# Mutating a minibinder against a Prevotella protein

The target is the large polyvalent protein associated domain-containing protein from Prevotella: MKTFDFHYSVREVDGKEFELIECTTWPRLNVQVLHTTPERFEADLKEVKSRSLCGYSLQDKSFILKHAGGEGNGELTQANIDEIYDGMQAIMQAAVKWWILNRKKLTASEKE

The starting design is a minibinder of 93 residues: MRLVARIIEIDYNGRIIDIFIYEDPNSYIYREIDGEEVKLRRYVIKITLKDGDEERVLRTVAVYAKTTTDVVRAALRILGRLMGLDIDEPVLN

A model of the two together, with the target as the first chain:
């Protein structure tokens, strides 16, 4: 049984906002939230480059969650690599669920 | 029926899982759950897999659920079983 803790933050770099779901537990892989529309969802999804991503689209709100890097433990071995790849998929699925359940509370003060 | 949610997952091997969730707003039932009558709407979950140039439907199932969020959770659970993943995900609210 794996349990993950997430933290939502908004970071600004060069005038662009980056919405991050940061995993604070091992393996500390982060997820970036990208906004799109139902009409642009498929096109935007194809333009994203990531080893692991998940898009979801609700009636009038659509998001693409992509792997955004992370700290990891810094040492790469065959077992470590396999654990990190399994962790990427597990974190993405957990982050998607977490985001869907919490996004309104996390972004209540922000307008599109 | 209308599409109310869609989940697309692309793994590091390039396989694409596409989950479509449709709602039928004219189909509902009432069930007693924990002593209370709950209205459940009909949803259809369709899960497809694209591996290379091949695309096929892995699962199509109709469910009755209270909210779209409940259907998304069910769809992710079904996907986990299909892909052999059995992990608990955090629920922060």
């Amino acid at each position: 049984m794996k349990t993950f803790d997430f933290h939502y933050s908004v970071r600004e770099v060069d005038g662009k906002e980056f919405e991050l779901i940061e995993c604070t537990t091992w393996p500390r892989l982060n997820v970036q939230v990208l906004h799109t529309t139902p009409e642009r969802f498929e096109a935007d999804l194809k333009e994203v480059k990531s080893r692991s991503l998940c898009g979801y689209s609700l009636q009038d709100k659509s998001f693409i969650l992509k792997h955004a890097g992370g700290e990891g433990n810094g040492e790469l071995t065959q077992a470590n690599i396999d654990e990190i790849y399994d962790g990427m998929q597990a974190i993405m699925q957990a982050a998607v669920k977490w985001w869907i359940l919490n996004r309104k509370k996390l972004t209540a003060s922000e307008k599109e | 029926m209308r599409l109310v949610a869609r989940i697309i997952e692309i793994d590091y091997n390039g396989r694409i899982i596409d989950i479509f969730i449709y709602e039928d707003p004219n189909s509902y039932i009432y069930r007693e759950i924990d002593g209370e009558e709950v209205k459940l709407r009909r949803y259809v979950i369709k899960i497809t897999l694209k591996d290379g140039d091949e695309e096929r439907v892995l699962r199509t199932v109709a469910v009755y659920a209270k909210t779209t969020t409940d259907v998304v959770r069910a769809a992710l659970r079904i996907l986990g079983r299909l892909m052999g993943l059995d992990i608990d995900e955090p629920v922060l609210n």

The site spans two target strands, Lys2 to Asp5 and Ser52 to Ser57, and a helical surface that includes Gln93, Ala94, Lys97, Trp98 and Ile100. All structures and outcomes here are computed predictions, and real binding may differ. Each round makes one mutation in the baseline, meaning the best design so far.

## Ile7→Gln

Ile7 sits in the binder's first strand, and its contacts are unknown because the starting design cannot be placed reliably on the target. If only mutations that improve binding are worth keeping, does Ile7→Gln qualify?

It doesn't; predicted binding goes down. The variant's placement is also uncertain, so no contact explains the drop. Ile7 stays.

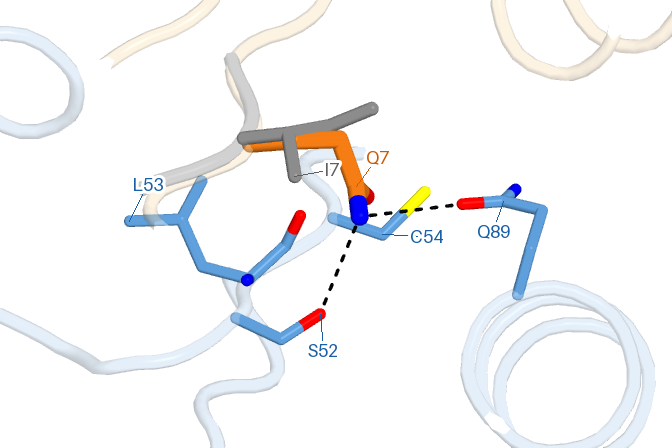
Ile7→Gln, with the old binder laid onto the new pose, shows the old side chain in gray, the new in orange, and target Ser52, Leu53, Cys54 and Gln89 in blue. In every panel, a dashed line is a polar contact in that particular model; the text goes by what most predictions agree on, which may be fewer bonds.

## Glu9→Asp

Glu9 lies on the same binder strand, with no partners yet assignable. Does the Glu9→Asp variant lose affinity for the target?

Yes, it is predicted to lose affinity. Aspartate keeps the charge on a shorter side chain, so reach may matter, but there is no trustworthy pose to confirm it. Glu9 is retained.

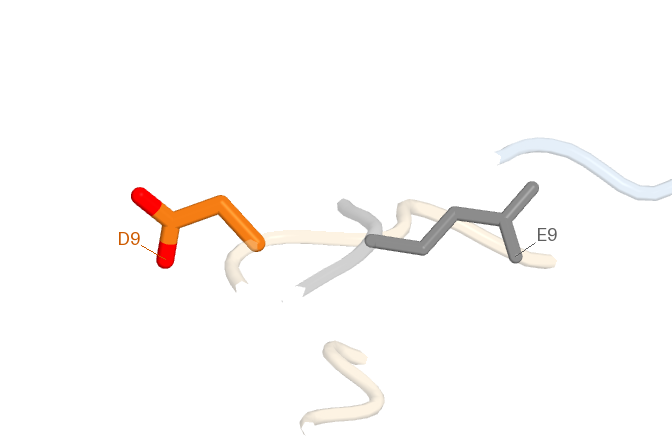
Glu9→Asp is shown with the old binder overlaid on the new pose and no target residue near enough to draw.

## Arg6→Gln

The binder's Arg6 is another first-strand residue whose contacts are unresolved. Does Arg6→Gln strengthen binding?

No, modelled binding gets weaker, and the mutation is dropped. Glutamine is polar but lacks the positive charge. With the complex still unsettled, the cause remains open.

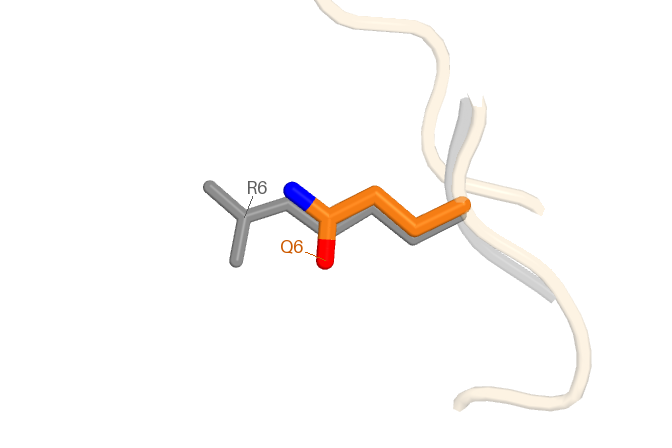
Arg6→Gln appears with the old binder laid onto the new pose and no target residue in range.

## Glu23→His

Glu23 belongs to the binder's second strand and has no established partner. Does the Glu23→His variant bind less or more avidly than the baseline?

Less avidly, by prediction. An acid gives way to a mostly neutral ring, but no dependable pose emerges to explain the result. Glu23 stays.

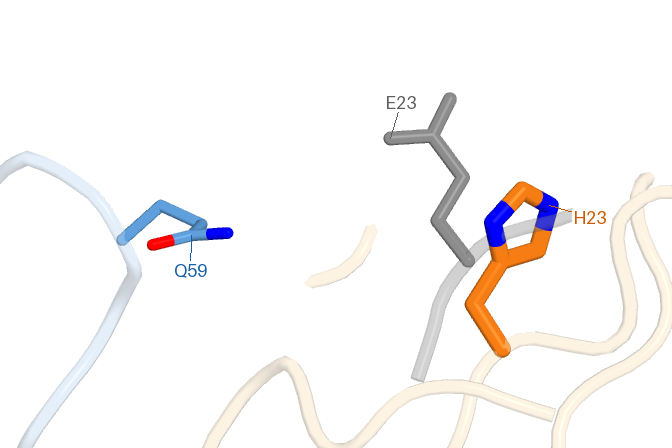
Glu23→His is shown near target Gln59.

## Asp88→Ser

Asp88 is in the binder's sixth strand, where the contacts are equally uncertain. Does Asp88→Ser favour binding or disfavour it?

Neither, it seems: predicted binding is about the same. Trading the acid for a small hydroxyl group leaves the placement unresolved, and the baseline keeps Asp88.

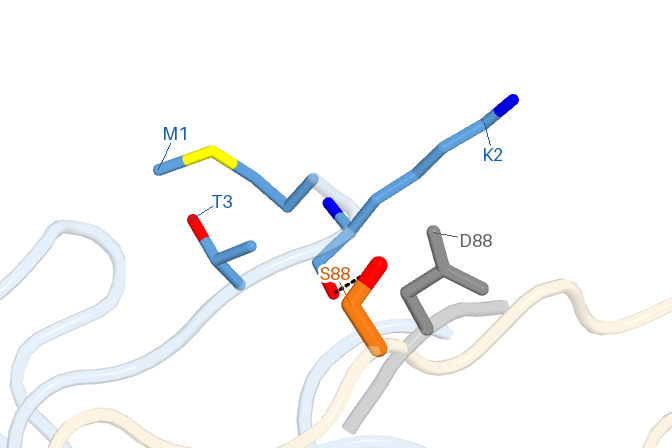
Asp88→Ser is shown beside target Met1, Lys2 and Thr3.

## Arg6→Ile

Arg6→Ile puts a branched hydrocarbon in the binder's first strand, where arginine still has no known contacts. What is the expected consequence for binding?

Decline. Isoleucine generally suits strands, yet the complex remains ill defined. Since glutamine also fares worse, arginine's charge or length may be useful, and it is kept.

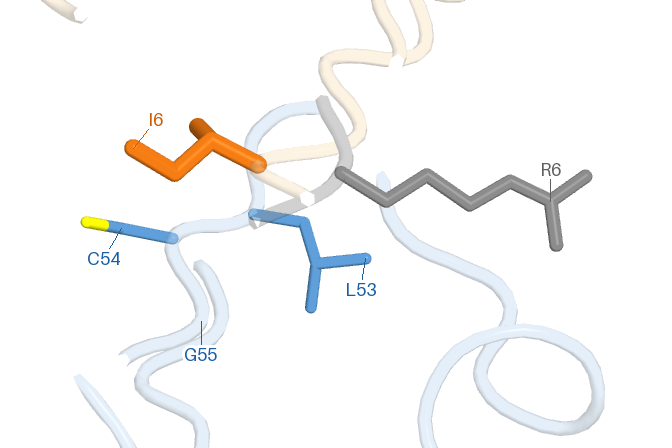
Arg6→Ile is shown with target Leu53, Cys54 and Gly55, the old binder overlaid on the new pose.

## Glu89→Val

Glu89 sits in a loop just past the binder's sixth strand, its partners undetermined. Does Glu89→Val qualify as a mutation that improves binding?

It qualifies; predicted binding goes up, and the variant becomes the baseline. The binder now takes a credible pose, with Val89 resting against target Ala94, Lys97 and Trp98. A methyl group, a lysine's hydrocarbon stem and an indole ring make a greasy patch, which probably accepts valine more readily than a carboxylate that must shed water.

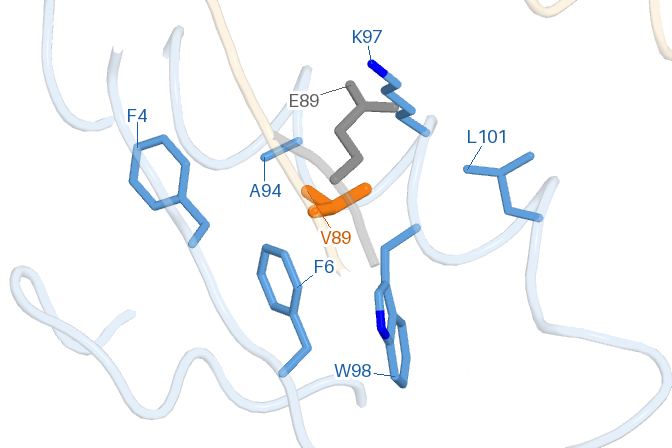
Glu89→Val is shown among target Phe4, Phe6, Ala94, Lys97, Trp98 and Leu101, with the old binder laid onto the new pose.

## Val72→Ala

Val72, in the binder's first helix, leans against target Ile100. Does Val72→Ala cost the binder affinity?

No, it gains predicted affinity, and Ala72 is carried forward. Alanine only grazes Ile100, so added contact at this position is not the explanation. Perhaps the smaller side chain lets the helix settle more comfortably.

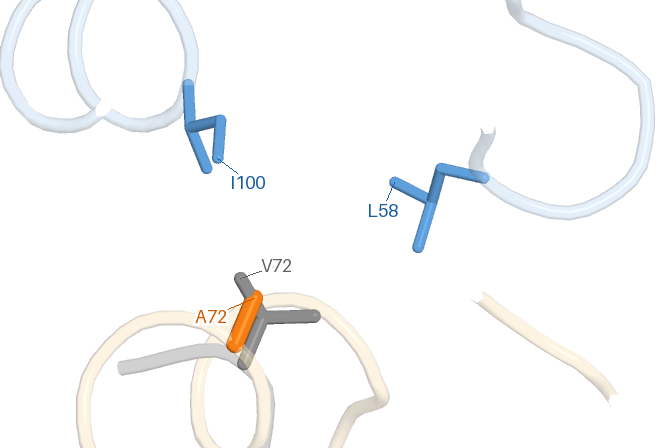
Val72→Ala is shown with target Leu58 and Ile100.

## Arg6→Glu

In the current baseline, the binder's Arg6 pairs with target Ser57 through a hydrogen bond between their backbones. Does Arg6→Glu strengthen binding?

No, computed binding gets far weaker, and the binder no longer has a reliable placement. Glutamate could form the same backbone bond, so the reversed charge is the likelier culprit. Arg6 stays.

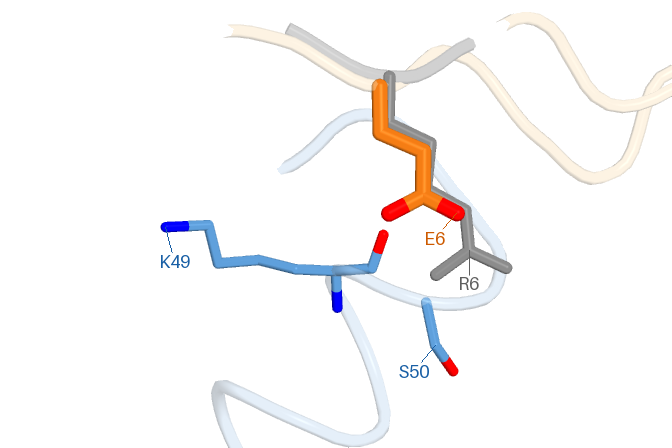
Arg6→Glu is shown with target Lys49 and Ser50, the old binder overlaid on the new pose.

## Arg6→Asn

Arg6→Asn puts a short, neutral amide at the binder position whose backbone bonds to target Ser57. Does this variant bind less or more avidly than the baseline?

Less avidly, the prediction says, so it is set aside. The Ser57 bond survives and binder Ala72 gains contact with target Tyr56, but binder Ile8 loses its packing against target Gly55. Every replacement tried for Arg6 does worse, suggesting that its long, positive side chain contributes something beyond strand pairing.

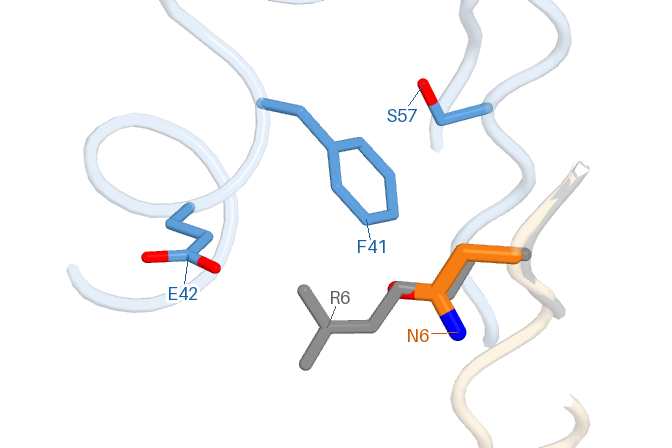
Arg6→Asn is shown with target Phe41, Glu42 and Ser57.

## Arg73→Asp

Arg73, in the binder's first helix, lies against target Leu101. Does Arg73→Asp favour binding or disfavour it?

It favours predicted binding by a wide margin and joins the baseline. Asp73 keeps the Leu101 contact and forms a salt bridge with target Lys97, plausibly turning repulsion between like charges into attraction.

The wider interface shifts too. Binder Arg6 now touches target Glu42, and binder Ile87 meets target Gln93. Binder Leu85, Pro90 and Leu92 give up contacts with target Ala90, Trp98 and Leu106, respectively.

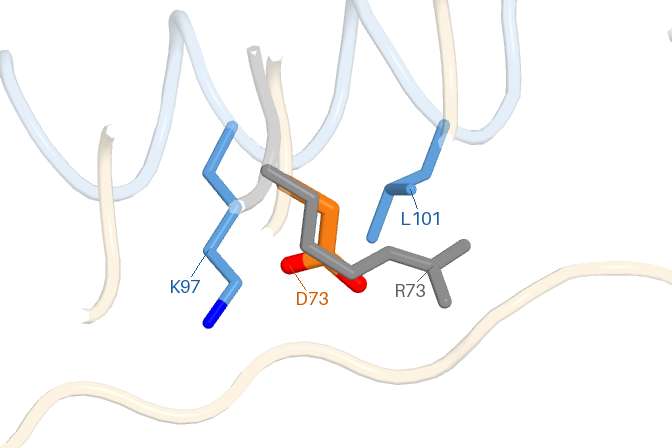
Arg73→Asp is shown with target Lys97 and Leu101.

## Glu9→Arg

Glu9, in the binder's first strand, now touches target Cys54 and Gln93 and hydrogen-bonds to the latter. What verdict describes the predicted effect of Glu9→Arg on binding?

Decline, and a steep one, so Glu9 stays. Arg9 still touches Cys54 but leaves Gln93, bonding instead to target Ser52 and Gln89. Binder Ile10 and Tyr12 gain contacts with Ser52, and Tyr12 bonds to target His67. Meanwhile, binder Val4, Arg6 and Ile7 lose their packing against target Gln59, Glu42 and Ile100, respectively. The long, positive side chain seems to shift the strand, at a cost the new hydrogen bonds do not repay.

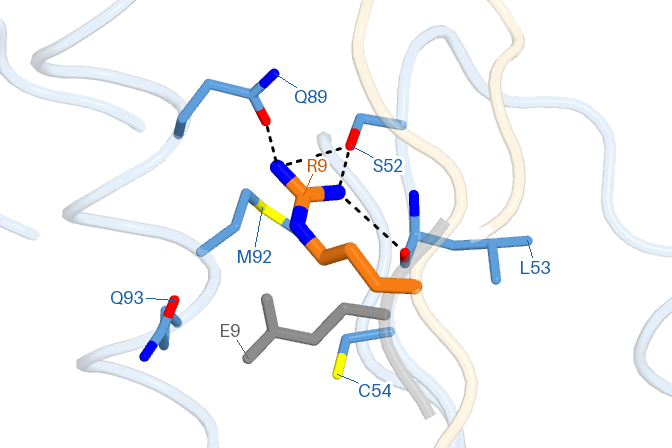
Glu9→Arg is shown with target Ser52, Leu53, Cys54, Gln89, Met92 and Gln93.

## Val89→Ile

The binder's loop residue Val89 now nestles among target Phe4, Ala94, Lys97 and Trp98. With room only for mutations that improve binding, does Val89→Ile qualify?

It doesn't; predicted binding falls sharply, and the pose becomes uncertain. Isoleucine is just one carbon larger, which suggests a pocket with little room to spare, though no contacts are available to confirm this. Val89 is retained.

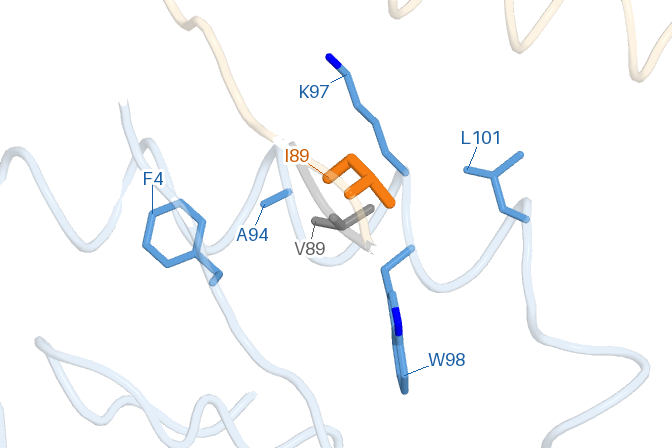
Val89→Ile is shown with target Phe4, Ala94, Lys97, Trp98 and Leu101.

## Ile87→Leu

Ile87, in the binder's sixth strand, fits against target Phe4, Ala90, Gln93 and Ala94, while its backbone hydrogen-bonds to target Lys97. Does the Ile87→Leu variant lose affinity?

Yes, much of the modelled affinity is lost, and Ile87 stays. Leucine keeps only the Gln93 contact and the Lys97 bond. Binder Asp86 and Asp88 come away from target Met1, and Asp86 loses its backbone pairing with target Lys2. Binder Pro90 and Leu92 regain target Trp98 and Leu106 without making up the difference. Isoleucine's branch next to the backbone probably both fills this patch and steadies the strand.

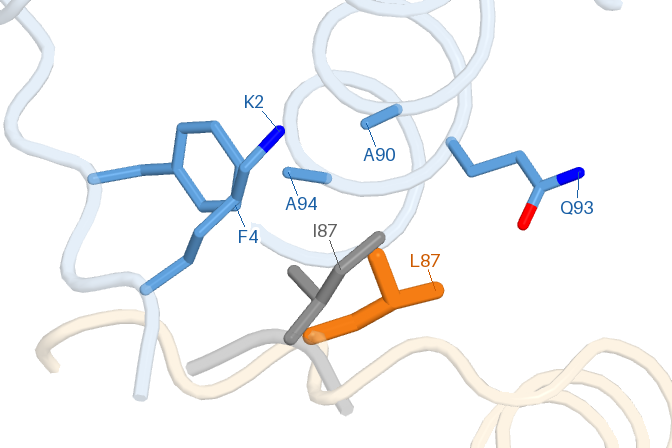
Ile87→Leu is shown with target Lys2, Phe4, Ala90, Gln93 and Ala94.

## Val4→Asn

Val4, early in the binder's first strand, rests on target Gln59. Does Val4→Asn strengthen binding?

No, binding is expected to weaken, so Val4 is kept. Asn4 merely brushes target Ser57, Leu58 and Gln59, while binder Pro90 and Leu92 again pick up target Trp98 and Leu106. Asparagine is more polar and less suited to strands than valine, which may loosen this end of the interface.

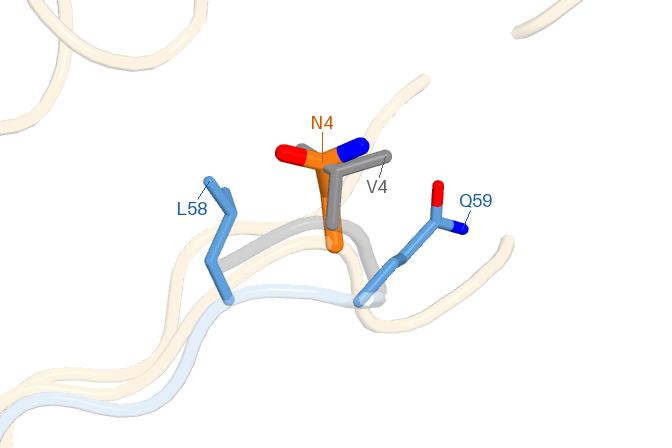
Val4→Asn is shown with target Leu58 and Gln59.

## Leu92→Phe

Leu92, in the binder's tail loop, touches target Trp98 and Asn102, and its backbone hydrogen-bonds to target Asn102 and Lys105. Does the Leu92→Phe variant bind less or more avidly than the baseline?

Far less avidly, by prediction, and Leu92 stays. Phenylalanine keeps those interactions and adds packing against target Lys105 and Leu106. However, binder Ile87 loses its contact with target Gln93 and its backbone bond to target Lys97. Accommodating the ring may displace the preceding strand, outweighing the local gain.

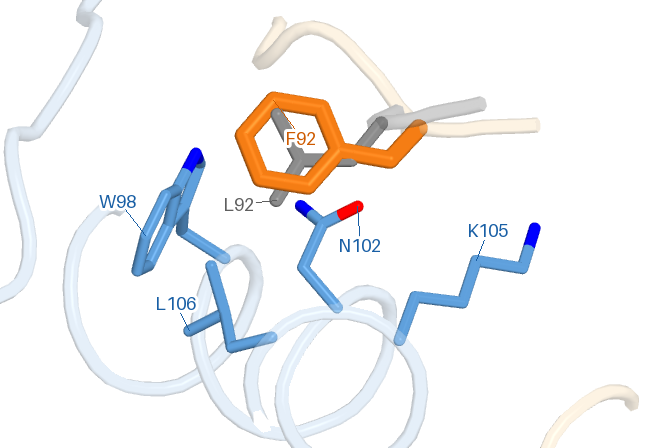
Leu92→Phe is shown with target Trp98, Asn102, Lys105 and Leu106.

## Glu89→Val, Val72→Ala and Arg73→Asp together

The best design carries these three mutations, has a confidently modelled interface, and is predicted to bind far better than the start.

Its sequence is: MRLVARIIEIDYNGRIIDIFIYEDPNSYIYREIDGEEVKLRRYVIKITLKDGDEERVLRTVAVYAKTTTDVADAALRILGRLMGLDIDVPVLN

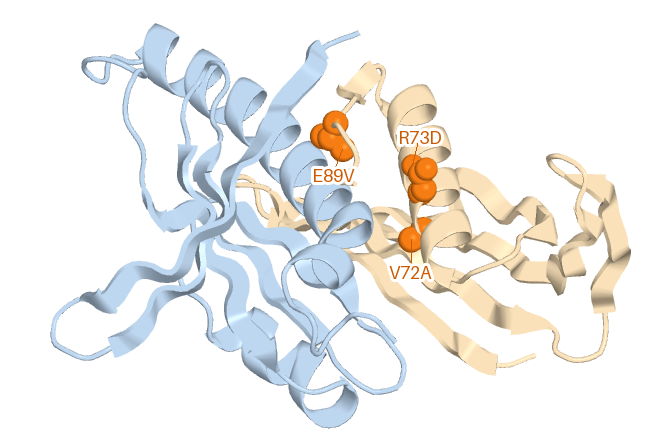
The whole complex shows the target in pale blue and the binder in pale orange, with the mutated side chains Ala72, Asp73 and Val89 as orange spheres.

What does this target want from a binder?

The predictions favour backbone pairing along both target strands. Binder Arg6, Ile8, Ile10 and Tyr12 pair with target Ser57, Gly55, Leu53 and Arg51, while binder Asp86 and Asp88 pair with the stretch from target Lys2 to Phe4.

Against the target's helical surface, they favour hydrophobic side chains of closely matched shape. Binder Ile87 and Val89 cover the patch around target Phe4 and Ala94, binder Leu92 meets target Trp98, and the small binder Ala72 faces target Ile100. They also favour complementary polar groups: an acid at binder position 73 for target Lys97, glutamate at 9 for target Gln93, and arginine at 6, which forms a salt bridge with target Glu42 in the best design.

The predictions argue against reversing the charge at binder position 6 or 9, placing arginine at 73 or glutamate at 89, and swapping Val4 or Ile7 for a polar amide. Even conservative hydrophobic mutations deserve caution, since leucine at 87, isoleucine at 89 and phenylalanine at 92 each carry a large predicted cost.